# A nanobody against a bacterial dehydratase

The target was a 3-hydroxyacyl-(acyl-carrier-protein) dehydratase from Betaproteobacteria, possibly one domain of a larger protein. Its site comprised helical segments, nearby strands and loops.

Target sequence: MIHETSVTVAADHPAFAGHFPGRPILPGVVLLGWAAKALGDVLGRTVPPCDIASAKFLRPVAPGTRLVIRLTQQPSGAWRFDIVDGSDAVATGSLKVPAA

Starting nanobody: QVQLQESGGGLVQAGGSLRLSCAASGNTYRLSVYGWYRQAPGKERELVASILLGVLRKYADSVKGRFTISRDNAKNTVYLQMNSLKPEDTAVYYCAAATLANLDGFIVDDDAYQYWGQGTQVTVSS

Computed backbone of the complex, before any changes:
Amino acid sequence: MIHETSVTVAADHPAFAGHFPGRPILPGVVLLGWAAKALGDVLGRTVPPCDIASAKFLRPVAPGTRLVIRLTQQPSGAWRFDIVDGSDAVATGSLKVPAA
Amino acid sequence: QVQLQESGGGLVQAGGSLRLSCAASGNTYRLSVYGWYRQAPGKERELVASILLGVLRKYADSVKGRFTISRDNAKNTVYLQMNSLKPEDTAVYYCAAATLANLDGFIVDDDAYQYWGQGTQVTVSS
Repeated sequence: MIHETSVTVAADHPAFAGHFPGRPILPGVVLLGWAAKALGDVLGRTVPPCDIASAKFLRPVAPGTRLVIRLTQQPSGAWRFDIVDGSDAVATGSLKVPAA
Repeated sequence: QVQLQESGGGLVQAGGSLRLSCAASGNTYRLSVYGWYRQAPGKERELVASILLGVLRKYADSVKGRFTISRDNAKNTVYLQMNSLKPEDTAVYYCAAATLANLDGFIVDDDAYQYWGQGTQVTVSS
């Protein structure tokens, strides 16, 4: 089952300050934070600290971009995330959630 | 301005446990990532574990299942629980931290971390 939600990158997001002058690029840590929050919403609870099994940052993200976060539970029980800008992959990876 | 202070290192027998602490002081409210690094004599410094935004954890393959990173939100303190210690875990362990503004899109690279502690020695005897 695929779960989707969307996030628009605020043009005034504080992560753009100093990163980088004249070339604002969203840090990958913000993308991971949004994936973890989206997973918490899917699970109906605050996600406890979870393991990043993998993460790849494929494309830079500029202010104003609308992203879609896709979550798919794998047979192992881990959660794959795919963050896309239209048809372009922005970030991919997987999260392992400890048993409650 | 942020200061990091490690504690909890020492000498322990193989198979034993230690808990390292990293107390953060100063202007800490913007810190988004904490990491534990270690450096053995003659080796490059390596990431052991990191915790991002208080919820996401990453571990080196050599420590998975044995070490646990955690954060006490109220105390601005990060812990590294080290179980089933092996002689190859012997190293100086460093706490590191970064804000979002200091990150270049990396979570695990040394150059993303702007603040470092002085280190604490962990020695695991066989």

Every structure and binding effect described here came from computation, not experiment. Numbering is sequential along each chain rather than by an antibody scheme. All mutations were in the nanobody, and each mutant was compared with the baseline, the best design so far.

## CDR2 and CDR3 across the site

The first mutant, Val55Ile + Ile107Glu, altered CDR2 and CDR3 of a starting design that had no reliable placement on the target. It was more likely to bind, by the model, and became the baseline. Ile55 lay against target Gly33 and Ala36 and formed a backbone hydrogen bond with target Cys50, while Glu107 rested on target Phe57. Either mutation could have settled the pose.

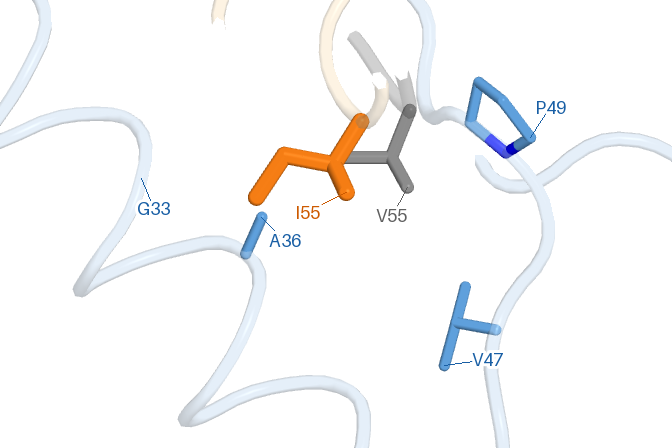
Val55Ile near target Gly33, Ala36, Val47 and Pro49, with old side chains gray, new ones orange and target residues blue. In every panel, a dashed line is a polar contact in that particular model; the description keeps to bonds found in a majority of the models.

Ile55Leu + Leu56Arg + Leu100Thr + Leu103Pro changed Ile55 and three leucines. Leu56 had touched target Leu32, Ala36 and Ile52, Leu100 target Ala15 and Val30, and Leu103 target Pro27 and Val29. Predicted binding became far less likely, with no dependable pose. Placing charged or polar groups against these nonpolar surfaces was plausibly costly.

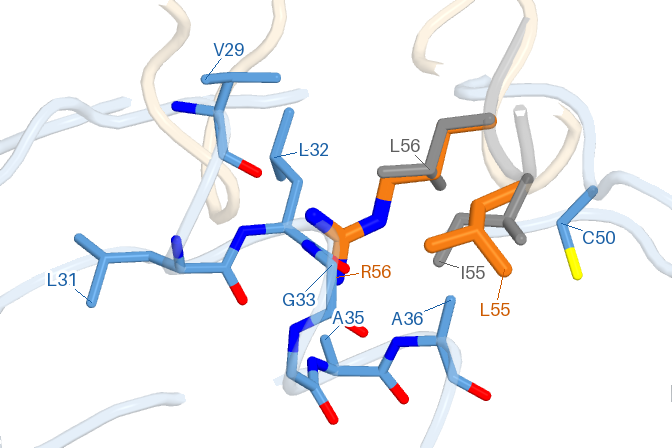
Leu56Arg and Ile55Leu, overlaid on the earlier pose, near target Leu32, Gly33, Ala36 and Cys50.

In Leu52Trp + Leu53Phe + Ala98Leu + Phe106Gln, both original leucines had touched target Val29, and Ala98 had no lasting contact. Phe106 had met target Phe57, Arg59 and Pro60, with a backbone bond to target Gly28. The model rated this mutant more likely to bind, making it the baseline. Trp52 additionally reached target Leu32 and Ile52, and Phe53 target Val30 and Gly33. Gln106 kept the Gly28 bond, touched target Ile25 and Phe57, and hydrogen-bonded to the target's Arg59 backbone. Leu98 remained uninvolved. Broader nonpolar coverage and the new bond may both have helped.

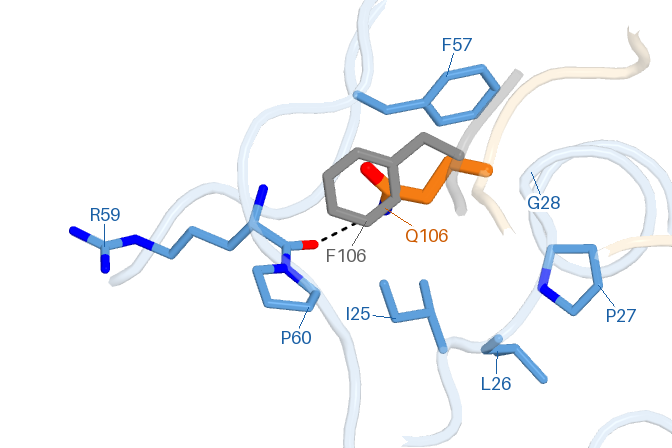
Phe106Gln beside target Ile25, Gly28, Phe57, Arg59 and Pro60.

Leu56Val + Leu103Val + Asp104Met replaced Leu56, which now also reached target Leu95, Leu103 on target Pro27, and Asp104 on target Phe20. Binding was much less likely in the model, and the pose became uncertain. Valine retains leucine's nonpolar character but may have lacked the reach.

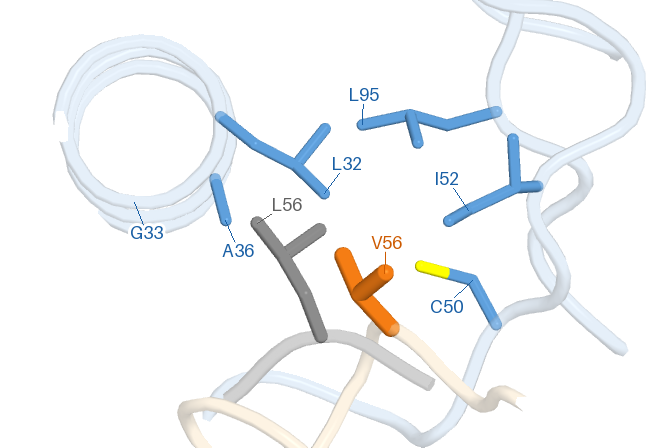
Leu56Val among target Leu32, Ala36, Ile52 and Leu95.

## CDR3 and its neighbors

Leu100Gly + Glu107Asp removed the side chain covering target Ala15 and Val30 and shortened the one on target Phe57. The predicted chance of binding fell sharply, and no clear pose remained. Lost packing, or glycine's added flexibility, could explain this.

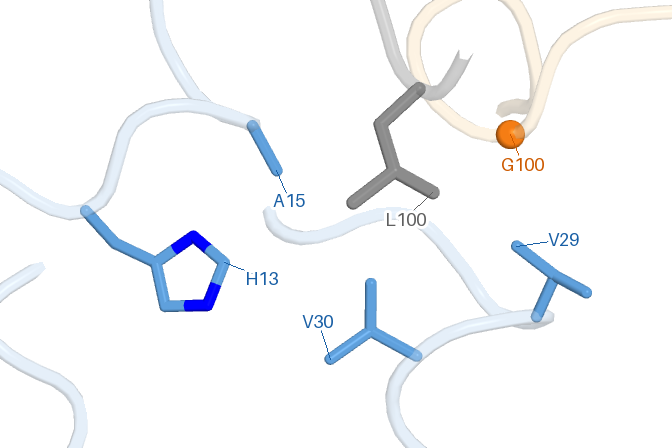
Leu100Gly near target His13, Ala15, Val29 and Val30.

Ala101Val enlarged a residue that had made a backbone hydrogen bond to target His19. This mutation alone made binding far less likely, by the model, leaving no reliable pose. Valine branches right beside the backbone, which probably crowded the target loop or disturbed the bonding geometry.

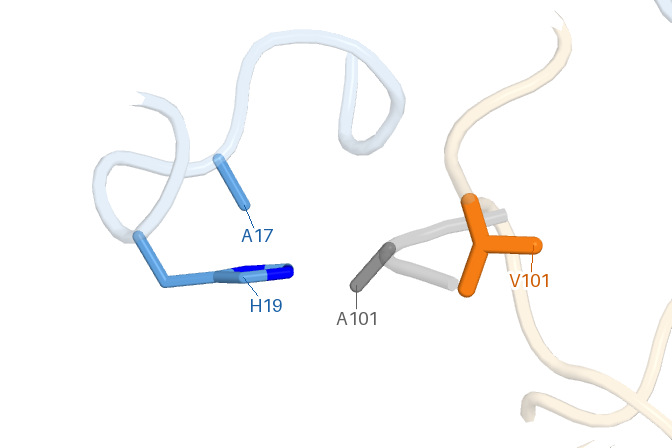
Ala101Val, overlaid on the earlier pose, beside target Ala17 and His19.

Asp104Trp + Gly105Phe + Gln106Asn changed Asp104 on target Phe20, Gly105 grazing target Ile25 and Pro27, and the hydrogen-bonding Gln106. The model judged binding much less likely and could not place the mutant securely. The rings may have been too bulky, or asparagine too short to reach the target's Arg59 backbone.

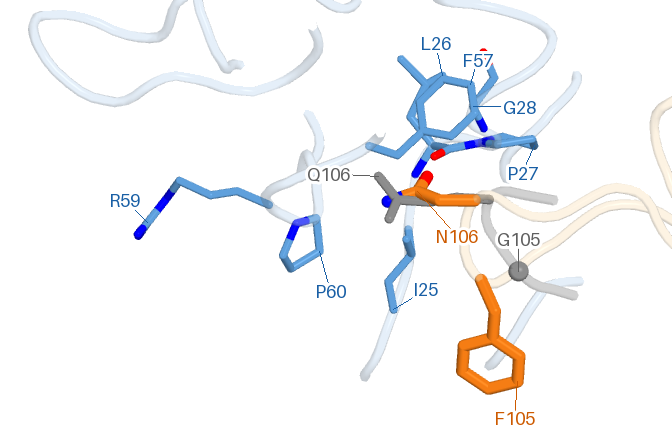
Gln106Asn and Gly105Phe near target Ile25, Pro27, Gly28, Phe57 and Arg59.

Phe53Tyr + Lys58Glu, in CDR2, added a hydroxyl to the ring on target Val29, Val30 and Gly33 and reversed a charge that only brushed target Ile52. A large drop in the computed likelihood of binding followed, with no settled pose. The hydroxyl may have lacked a partner, or the glutamate may have been repelled by nearby target Asp51.

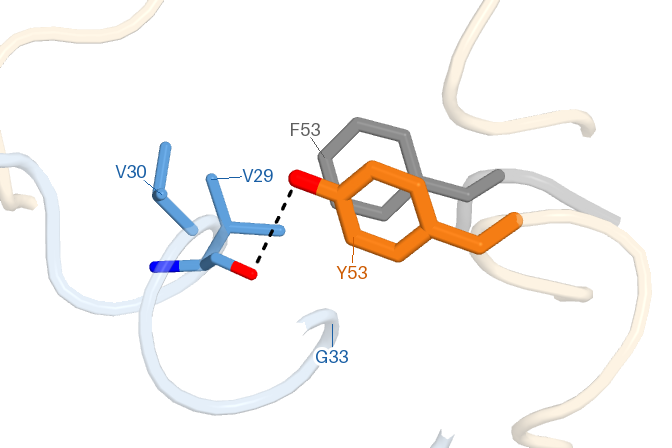
Phe53Tyr beside target Val29, Val30 and Gly33.

Tyr59Ile + Leu100Ile + Asp104Gly altered a marginal contact with target Asp51, the leucine on target Ala15 and Val30, and the aspartate on target Phe20. This mutant was far less likely to bind, by the model, and had no trustworthy pose. Isoleucine's different branching at 100 or a looser loop at 104 might have been responsible.

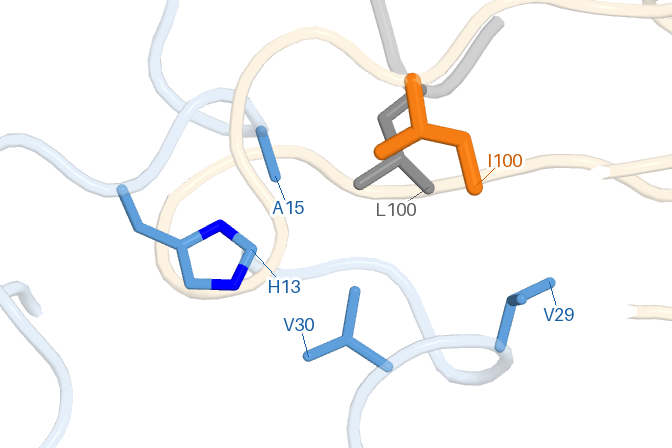
Leu100Ile, overlaid on the earlier pose, near target Ala15, Val29 and Val30.

Arg57Leu + Lys58Asp + Ala101Leu + Gln106Ser changed Lys58, Ala101 and Gln106, whose contacts were as before, together with Arg57. That arginine had touched target Pro49, formed a salt bridge with target Asp51, and bonded backbone to backbone with target Cys50 and Ile52. Modelled binding became much less likely, and the pose was lost. Leucine cannot form the salt bridge, although crowding at 101 or shortening at 106 could also have mattered.

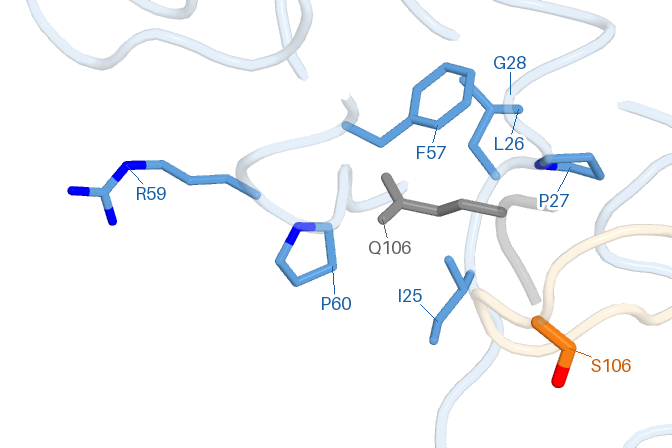
Gln106Ser, overlaid on the earlier pose, near target Gly28, Phe57 and Arg59.

## The His19 loop and the interface rim

Ala101Ser + Leu103Ile + Asp111Ser modified the residues at target His19 and Pro27, plus an aspartate without lasting contacts. Binding was more likely, by the model, and this mutant became the baseline. Ser101 kept the His19 bond and touched target Ala17. Ile103 stayed on Pro27 and gained a backbone bond to His19, while Ser111 made no regular contact. Small, unbranched serine perhaps fitted where valine had not.

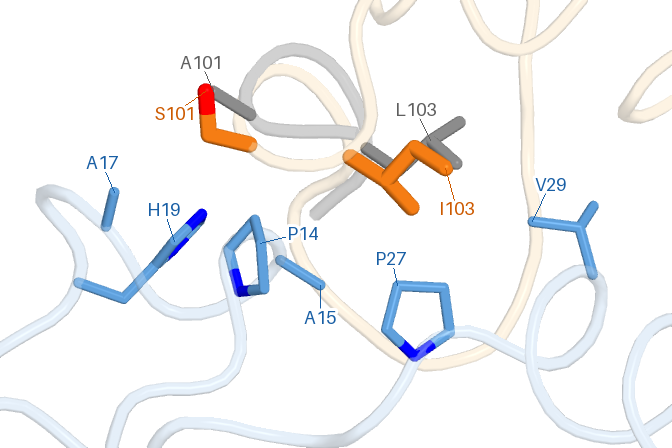
Leu103Ile and Ala101Ser near target Ala17, His19, Pro27 and Val29.

Asp104Arg replaced a residue that by now only skimmed target His19. The model found the mutant more likely to bind, so it was carried forward. Arg104 lay against His19 and hydrogen-bonded to it, although Ile103 lost its own bond there. Arginine's long arm and polar tip apparently more than compensated.

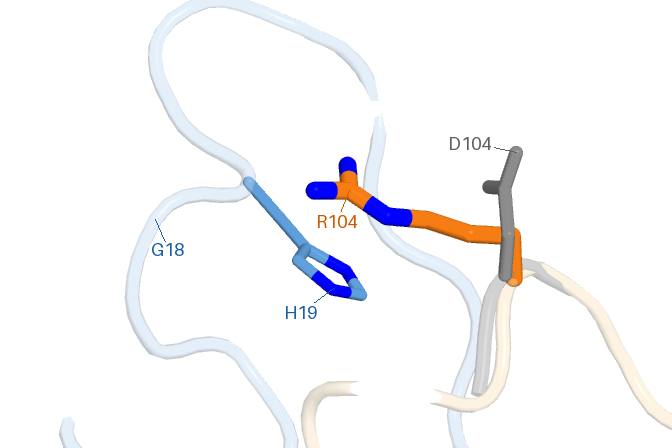
Asp104Arg beside target Gly18 and His19.

Tyr59Arg + Ser101Trp + Ile103His changed the tyrosine grazing target Asp51, the serine at target Ala17 and His19, and the isoleucine on target Pro27. The computed likelihood of binding dropped steeply, with no convincing pose. Tryptophan probably overfilled the space at 101, though its effect was not isolated.

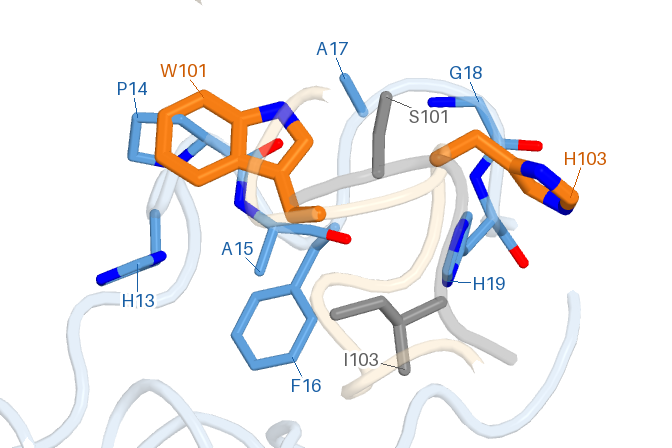
Ser101Trp and Ile103His, overlaid on the earlier pose, along target His13 through His19.

Phe53Leu + Ser101Asp replaced the ring on target Val29, Val30 and Gly33 and the same serine. The mutant was about as likely to bind, by the model, and the baseline stayed. Leu53 touched only Val29, which Leu100 now also reached. Asp101 kept the His19 bond and touched target Ala15 and Ala17. Gains and losses may have balanced, and position 101 evidently tolerated a short acidic side chain.

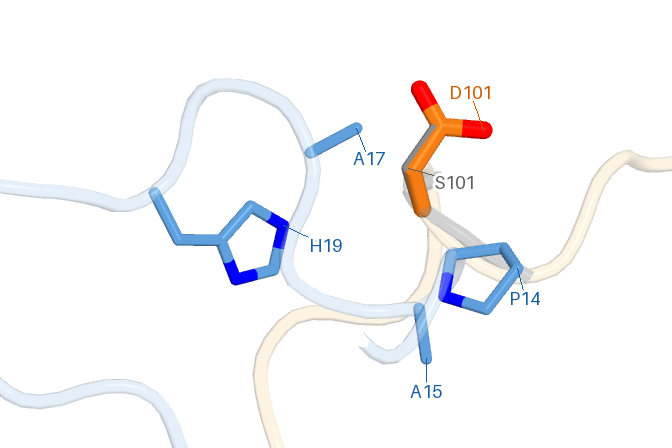
Ser101Asp near target Pro14, Ala15, Ala17 and His19.

Lys58Asn + Ala112Asp changed a residue brushing target Ile52 and another without lasting contacts. Predicted binding became more likely, giving a new baseline. Neither position gained a contact. Arg57 now lay against target Cys50 and Asp51, while Phe53 left target Val30 and Gln106 left target Pro60. These shifts did not clearly explain the improvement.

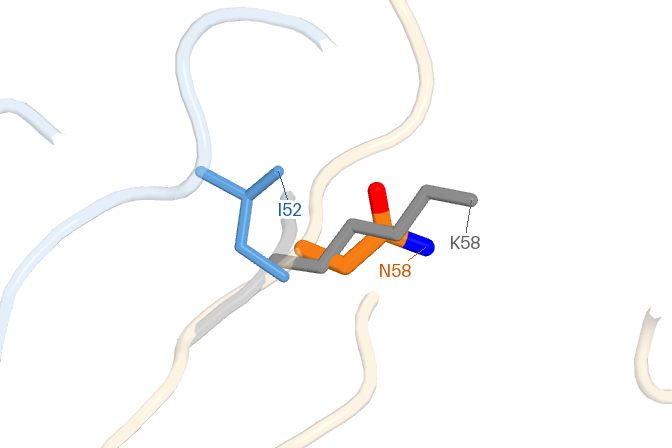
Lys58Asn beside target Ile52.

Asn58Leu + Arg104Pro replaced the asparagine skimming target Ile52 and the arginine bonded to target His19. The model made this mutant far less likely to bind. Leu58 packed against Ile52, but Pro104 only grazed target His19 and Ile25. Nanobody Arg57, Ser101 and Ile103 lost some packing, while Phe53 and Ile55 gained some. Proline cannot donate a hydrogen bond and may also have bent CDR3.

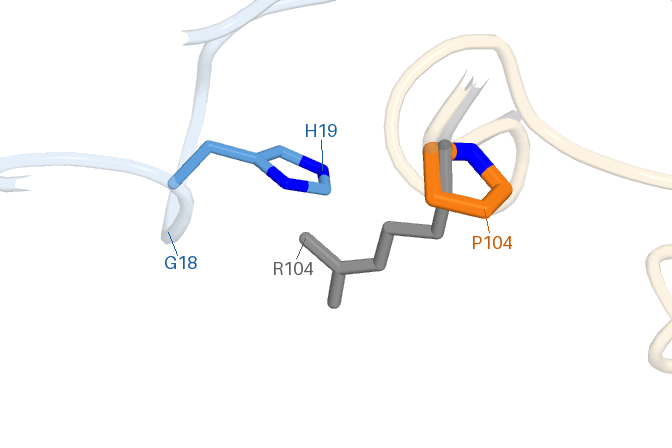
Arg104Pro beside target Gly18 and His19.

## What the target wants

The best design was the baseline reached with Lys58Asn + Ala112Asp. By the model, it was far more likely to bind than the starting nanobody and had a well-defined interface.

Final nanobody: QVQLQESGGGLVQAGGSLRLSCAASGNTYRLSVYGWYRQAPGKERELVASIWFGILRNYADSVKGRFTISRDNAKNTVYLQMNSLKPEDTAVYYCAALTLSNIRGQEVDDSDYQYWGQGTQVTVSS

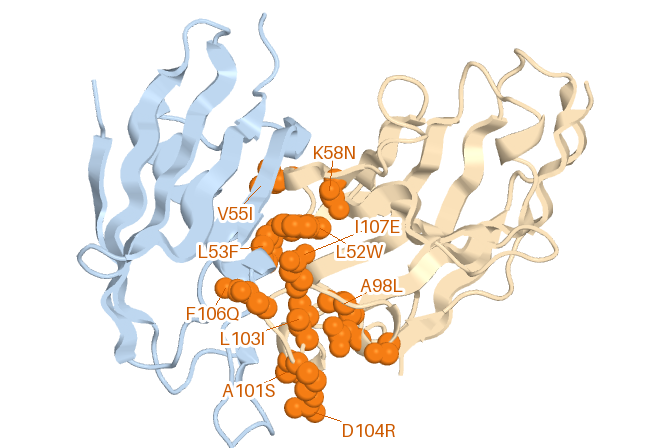
The final complex, with the target pale blue, the nanobody pale orange and side chains differing from the start as orange spheres.

The predictions favored nonpolar side chains over the target's helical patch. Trp52, Phe53 and Val33 of CDR1 covered target Val29, Leu56 reached target Leu32, Ala36, Ile52 and Leu95, and Leu100 and Ile103 covered target Ala15, Val30 and Pro27.

Around that patch, they favored specific polar contacts. The backbones of Ile55 and Arg57 paired with the target's Cys50–Ile52 strand, and Arg57 bridged to target Asp51. Ser101 and Arg104 bonded to target His19. Gln106 bonded to the backbones of target Gly28 and Arg59 and, with Glu107, lay against target Phe57.

Position 101 suited alanine, serine or aspartate, and valine there was the clearest choice to avoid. Other cautions came only from combined mutations: bulky residues at 101, replacing Leu56 or Leu100, shortening Gln106, removing Arg57 and placing proline in CDR3.